Student: The target is a putative phage metallopeptidase domain-containing protein from Paenibacillus.

Target sequence: MSSSFEEAVEIDTIIKTLLSKETEFRYLQRGNIIARFRTGSWMSKGRVVYGKAKVLTAFERFETNAEILILINKKIWPYLSEHQKEALIFHELCHIDPQIDKDGNSKLSTVDGRPVFKFKGHDLEEFRYVVEKYGLWMPDTQDFITSAKKGEQLSLGIKEVSTNEGKVIHFHLHAVQ

Starting minibinder: SPIDAFINLLKAEIIDGSSSDEDEEKKIELHKNFKGKPTERIIQIISYKGEGDKENALKNAEILREELKAAQ

This is the structural model for those sequences.
């Protein structure tokens, strides 16, 4: 027995808020997004996964009337501050880029007339020890640190939580998966 | 059967990690003619794929096969 995925009204609310106030997400305003909580333990390569974003295929768009799926780990969600919840959803939405036609407009599917999106990876994938040993050795590393300094004054709302649940949050905040 | 063809296309995509435009069109063409409302089962399959759980995605594709056969 198991259902691993539940409707996520709280996530839907955060998505709506972010799309209404963040200009970098204006191309997403025309898209339909499905959000689900994933229940149970969610691990990849020995680390807890906080969330994932997926661009839907033509069949999936046909069946769901959506273009995007956002999955969020239900187990860790109650232990995030409101700031951390918003940041996690913001992070997952950053994986979704518009496709733009030659005229500068959102590319639309010829099948359903809705926007076409593409998946975007993170700005940096790097090991902490490489940065500790070699410093800011590449332009991507340098650019990332510049952004981190701009954000340094902002509280992430991170709180220590009990070891039976909270240690996972501590170990993932350097790079949300 | 059309249901088996549809399910086999779903399973091939789960295994391969991708699907051609032609296979996507075949899935739509086959699926639009089935009775039943499999949307929640399909979302389950999409969700398992999205989290990288191929085993449970394939299990749910087999459950979907039986649900579709029963609905006809």
């Amino acid at each position: 027995m198991s259902s691993s995925f539940e409707e996520a009204v709280e996530i839907d609310t955060i998505i709506k808020t972010l799309l209404s106030k963040e200009t970098e997400f204006r191309y997403l305003q025309r898209g339909n997004i499905i959000a689900r909580f994933r229940t149970g333990s969610w691990m990849s390569k020995g680390r807890v996964v906080y969330g994932k974003a997926k661009v839907l295929t033509a069949f999936e768009r046909f069946e769901t009337n959506a273009e995007i799926l956002i999955l969020i780990n239900k187990k860790i969600w109650p232990y995030l501050s409101e700031h951390q919840k918003e940041a996690l959803i913001f992070h997952e939405l950053c994986h979704i880029d518009p496709q733009i036609d030659k005229d500068g407009n959102s590319k639309l599917s010829t099948v359903d007339g809705r926007p076409v999106f593409k998946f975007k990876g993170h700005d940096l994938e790097e090991f902490r020890y490489v940065v500790e040993k070699y410093g800011l050795w590449m332009p991507d590393t340098q650019d990332f640190i510049t952004s981190a300094k701009k954000g340094e004054q902002l509280s992430l709302g991170i709180k220590e939580v009990s070891t039976n649940e909270g240690k996972v949050i501590h170990f993932h905040l350097h790079a949300v998966q | 059967s059309p249901i088996d063809a549809f399910i086999n296309l779903l399973k091939a995509e789960i295994i391969d990690g991708s699907s051609s435009d032609e296979d996507e069109e075949k899935k739509i063409e086959l699926h639009k003619n089935f009775k039943g409302k499999p949307t929640e089962r399909i979302i389950q399959i999409i969700s398992y794929k999205g989290e990288g759980d191929k085993e449970n995605a394939l299990k749910n594709a087999e459950i979907l096969r039986e649900e579709l056969k029963a609905a006809q």

Tutor: All structures and effects on binding here are computational predictions, not laboratory measurements.

Student: The first step combines Leu10Lys, Lys27Arg, Lys32Arg and Ile46Thr in the binder. Leu10 and Lys27 touch the target's Phe59, Lys32 its Phe62, and Ile46 its Glu60 and Leu69. What happens?

Tutor: The variant ranks far lower, with no reliable binding arrangement. Replacing the hydrophobic Leu10 and Ile46 may be costly, but no single substitution can be blamed. The starting design remains the baseline.

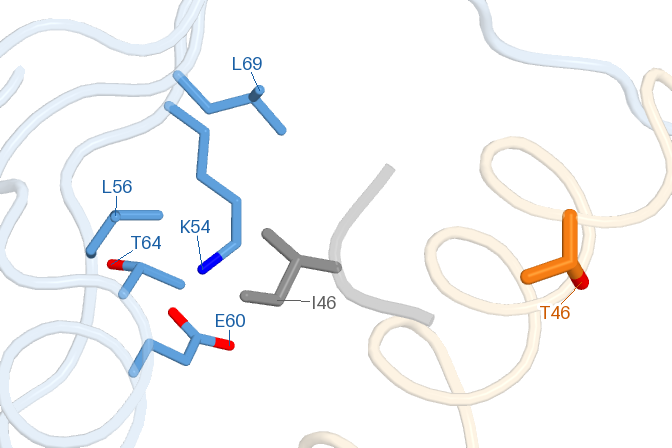
Ile46Thr is overlaid on the earlier pose, with the old side chain gray, the new one orange and target residues, including Glu60 and Leu69, blue. Each close-up shows one of several predicted models, with close polar atoms joined by dashes; the text goes by what most predictions agree on, which may be fewer bonds.

Student: What about Phe6Met, where the binder's ring rests against target Phe59?

Tutor: Predicted affinity decreases, so Phe6 stays. Methionine still reaches Phe59, but a flexible chain may fit it less well than an aromatic ring. Elsewhere, binder Ile46 gains contact with target Leu56, while packing against target Glu63 and Thr64 is reduced.

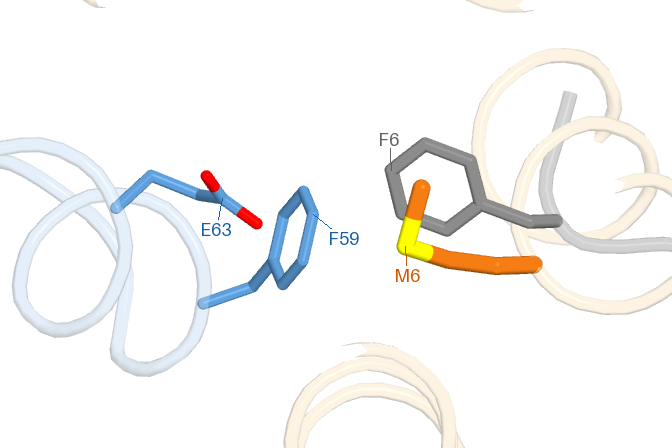
Phe6Met is shown with target Phe59 and Glu63.

Student: Binder Gln44, in the third helix, lies against target Phe5. How does Gln44Trp fare?

Tutor: It underperforms in silico and is dropped. Tryptophan touches the target's Ser3 and Ser4 as well as Phe5, so a wider contact is not necessarily a better one. The bulky ring may sit awkwardly against this largely polar loop.

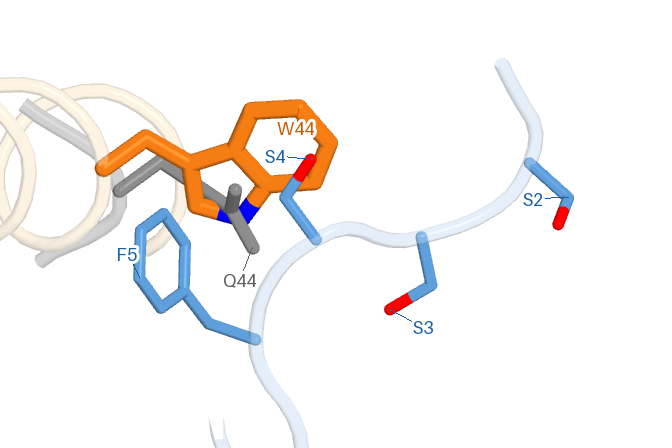
Gln44Trp appears beside target Ser3, Ser4 and Phe5.

Student: And Leu10Phe, at a first-helix position touching target Phe59?

Tutor: The rank is about the same, and Leu10 is retained. Phenylalanine also meets Phe59, suggesting that either hydrophobic side chain serves. A hydrogen bond appearing between binder Gln44 and the backbone of target Phe5 brings no clear benefit.

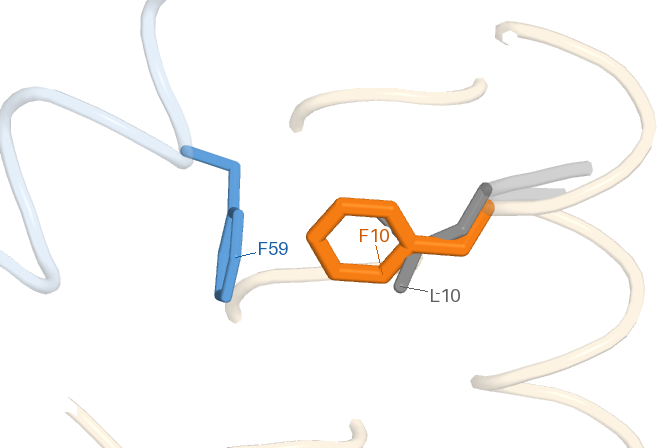
Leu10Phe is drawn with target Phe59.

Student: Ile28, in the binder's second helix, contacts target Ala58, Phe59 and Phe62. What does Ile28Val do?

Tutor: The modelled interface deteriorates sharply, and the binder cannot be placed with confidence. Valine is only one carbon smaller, so this hydrophobic patch probably needs isoleucine's full reach. The baseline keeps Ile28.

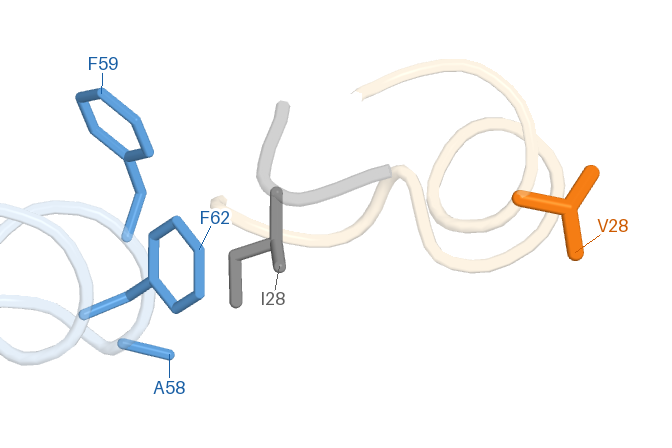
Ile28Val is laid onto the earlier pose near target Ala58, Phe59 and Phe62.

Student: Its neighbour Lys27 leans on target Phe59. How does Lys27Met compare?

Tutor: It ranks higher and becomes the baseline. Methionine keeps that contact, plausibly offering the ring a similarly long chain without a charge to desolvate. Other changes may contribute: binder Asp21 and Glu25 reach target Val111, and binder Glu13 moves away from the like charge of target Glu60. Meanwhile, binder Glu24 loses its hold on target Thr57.

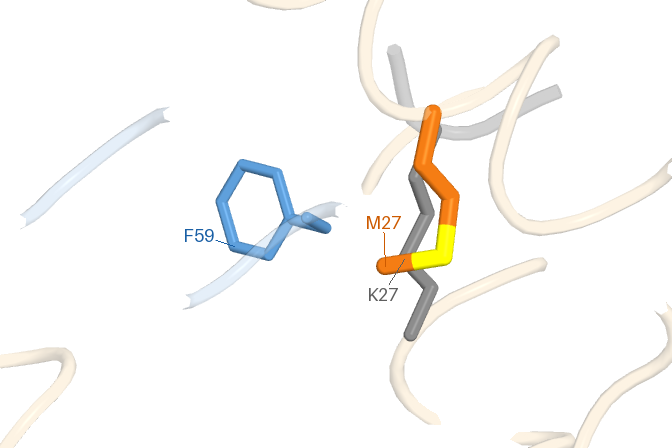
Lys27Met is shown against target Phe59.

Student: Binder Glu24 still touches target Ala58 and hydrogen-bonds to the backbone of Ala58 and Phe59. What comes of Glu24Gln?

Tutor: Predicted affinity is essentially unchanged, so the baseline stands. Glutamine preserves those bonds and adds one to target Thr57, although binder Glu13 again approaches target Glu60. Hydrogen bonding here apparently needs no negative charge.

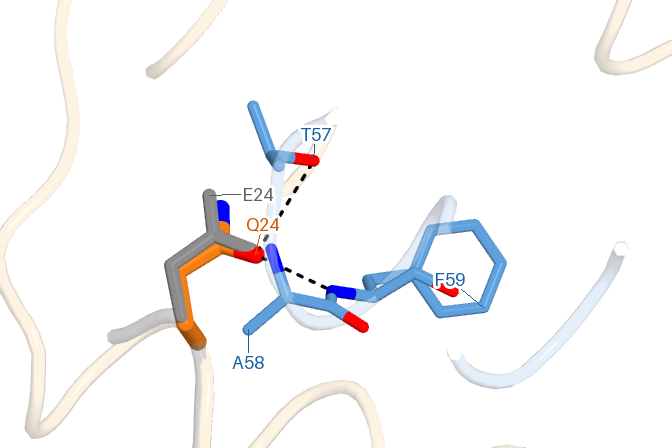
Glu24Gln appears with target Thr57, Ala58 and Phe59.

Student: In the binder's third helix, Glu51 forms a salt bridge with target Arg38 and a hydrogen bond with target Trp42. What about Glu51Val?

Tutor: The variant is superior by the score and is carried forward. Valine nestles against the target's Phe5, Arg38 and Trp42. Compact nonpolar packing among two rings and arginine's hydrocarbon stem seems worth more than the polar bonds. Elsewhere, the contacts with target Val111 disappear and binder Glu24 regains its bond to target Thr57.

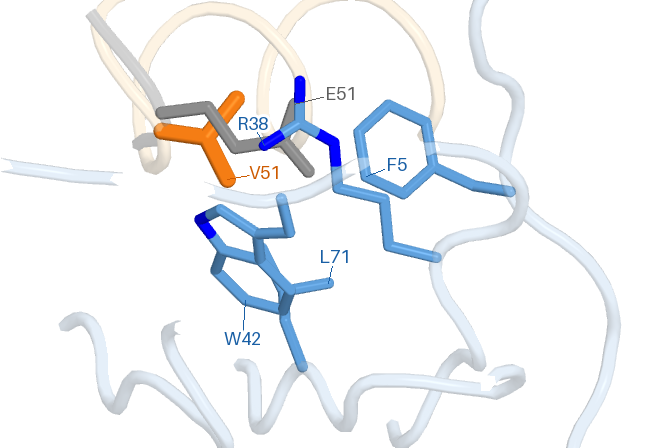
Glu51Val is shown with target Phe5, Arg38 and Trp42, the old binder overlaid on the new pose.

Student: Binder Ser47 sits against target Phe5 and Leu71. How does Ser47Leu do?

Tutor: It performs about equally in silico, and serine stays. Leucine touches target Phe5, Arg36 and Leu69, but binder Thr39 loses its hydrogen bonds to target Glu63. Gains in one place may offset losses in another.

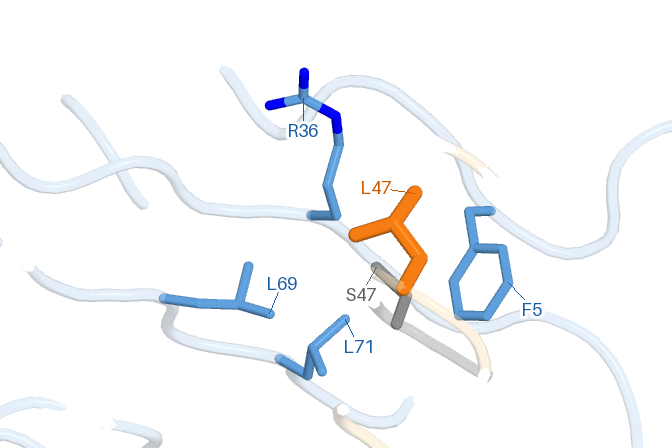
Ser47Leu is drawn among target Phe5, Arg36, Leu69 and Leu71.

Student: What follows from Val51Tyr, at the binder position contacting target Phe5, Arg38 and Trp42?

Tutor: Predicted affinity decreases steeply, so valine remains. Tyrosine hydrogen-bonds to Arg38 and touches both it and Trp42, but no longer meets Phe5. The site probably suits a compact nonpolar group better than a large ring.

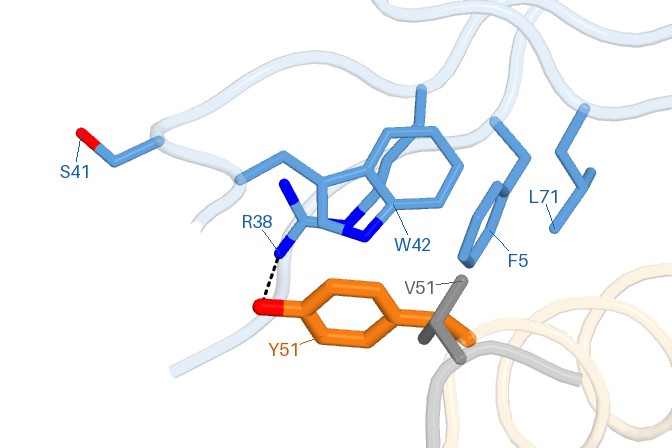
Val51Tyr appears with target Phe5, Arg38 and Trp42.

Student: This step joins Lys32Tyr, Gln44Leu, Tyr48Phe and Val51Tyr. Binder Lys32 touches target Phe62, Gln44 grazes target Phe5, Tyr48 rests on that same ring, and Val51 has the contacts just described. What is the result?

Tutor: It is far inferior by the score, yields no trustworthy pose and is discarded. Val51Tyr is very costly alone and could account for this, leaving the effects of the other substitutions unknown.

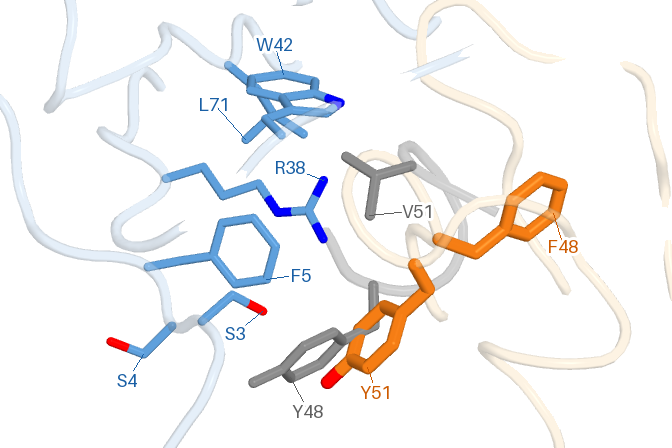
Val51Tyr and Tyr48Phe are overlaid on the earlier pose near target Phe5, Arg38 and Trp42.

Student: And Tyr48Val by itself, where the binder's tyrosine lies on target Phe5?

Tutor: It ranks much lower, and Tyr48 is kept. Valine still touches Phe5, and the only loss elsewhere is between binder Pro38 and target Glu63, so the contacts hardly explain so large a drop. Perhaps a short, branched side chain covers Phe5 less well, and valine is also a poor helix former.

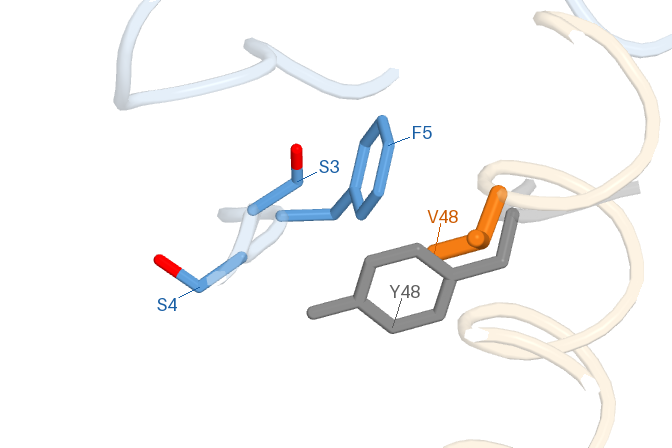
Tyr48Val is shown beside target Ser3, Ser4 and Phe5.

Student: Binder Lys32, in the second helix, contacts target Phe62. What does Lys32Thr change?

Tutor: The modelled interface is about as good as before, and the baseline holds. Threonine only brushes Phe62, which suggests that lysine's contact contributes little.

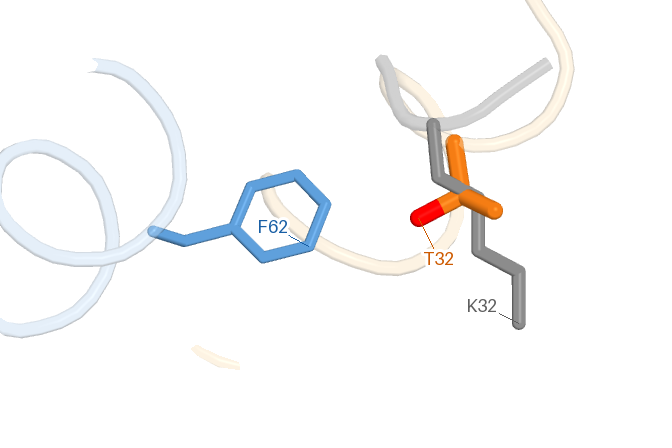
Lys32Thr is drawn with target Phe62.

Student: How about Ile42Leu? The binder's isoleucine meets target Phe59 and Glu63.

Tutor: The two rank about level, so Ile42 stays. Leucine keeps both contacts, though binder Pro38 and the backbone of Thr39 lose their contacts with target Glu63. This position seems to tolerate a change in branching.

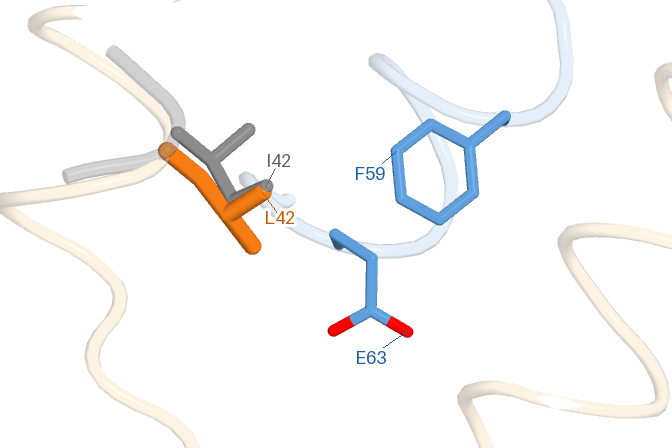
Ile42Leu appears with target Phe59 and Glu63.

Student: Now take Phe6Tyr, Glu24Gln, Ile42Val and Gly50Ala together. Binder Phe6 touches target Phe59, and Glu24 hydrogen-bonds to target Thr57 and the Phe59 backbone. Ile42 meets target Phe59 and Glu63, while Gly50 skims target Lys52 and Lys54. How does the combination fare?

Tutor: It outperforms the baseline in silico and replaces it. Tyr6 keeps a ring on Phe59 and adds a hydrogen bond to Glu63. Gln24 bonds to Thr57 and the backbone of both Ala58 and Phe59. Val42 retains only Glu63, and Ala50 settles against Lys52, perhaps also steadying its own helix. Binder Lys32 leaves target Phe62 as binder His31 gains contact with it. No substitution can take the credit alone, and Glu24Gln by itself makes little difference on an earlier baseline.

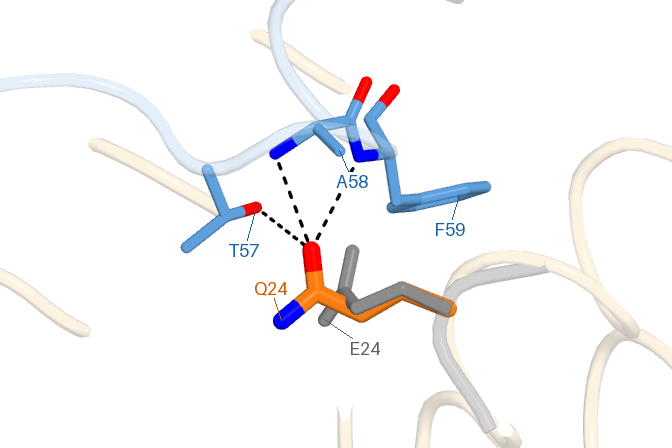
Glu24Gln is shown with target Thr57, Ala58 and Phe59.

Student: Which design is best overall?

Tutor: That one, carrying Phe6Tyr, Glu24Gln, Lys27Met, Ile42Val, Gly50Ala and Glu51Val. It ranks far higher than the start, and its interface is predicted with confidence.

Final sequence: SPIDAYINLLKAEIIDGSSSDEDQEKMIELHKNFKGKPTERVIQIISYKAVGDKENALKNAEILREELKAAQ

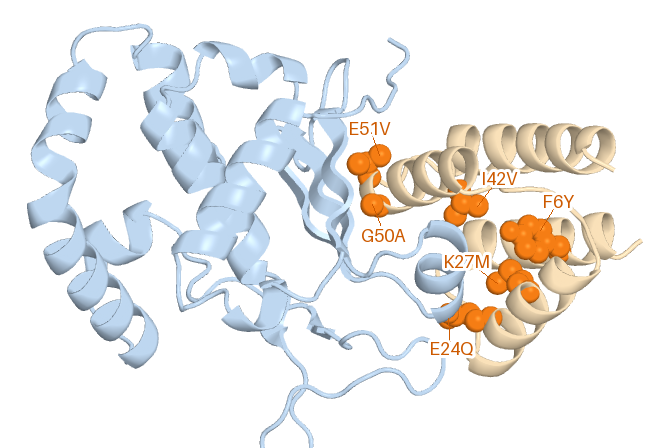
The whole final complex shows the target in pale blue, the binder in pale orange and side chains that differ from the start as orange spheres.

Student: What does this target want from a binder?

Tutor: The predictions favor close nonpolar packing on two patches. At the target's Phe59 and Phe62, they favor an aromatic ring at binder position 6, methionine over lysine at 27, and isoleucine at 28. At the target's Phe5, Arg38 and Trp42, they favor tyrosine at binder position 48 and a compact valine at 51.

Polar contacts surround these patches in the final model: binder Gln24 bonds to target Thr57 and the nearby backbone, binder Tyr6, His31 and Thr39 to target Glu63, and binder Lys49 pairs with target Glu60. Binder positions 10, 24, 32, 42 and 47 each tolerate the single substitution tried there.

The predictions argue against shrinking the binder's Ile28 or Tyr48 to valine, replacing its ring at 6 with methionine, or introducing tryptophan at 44 or tyrosine at 51.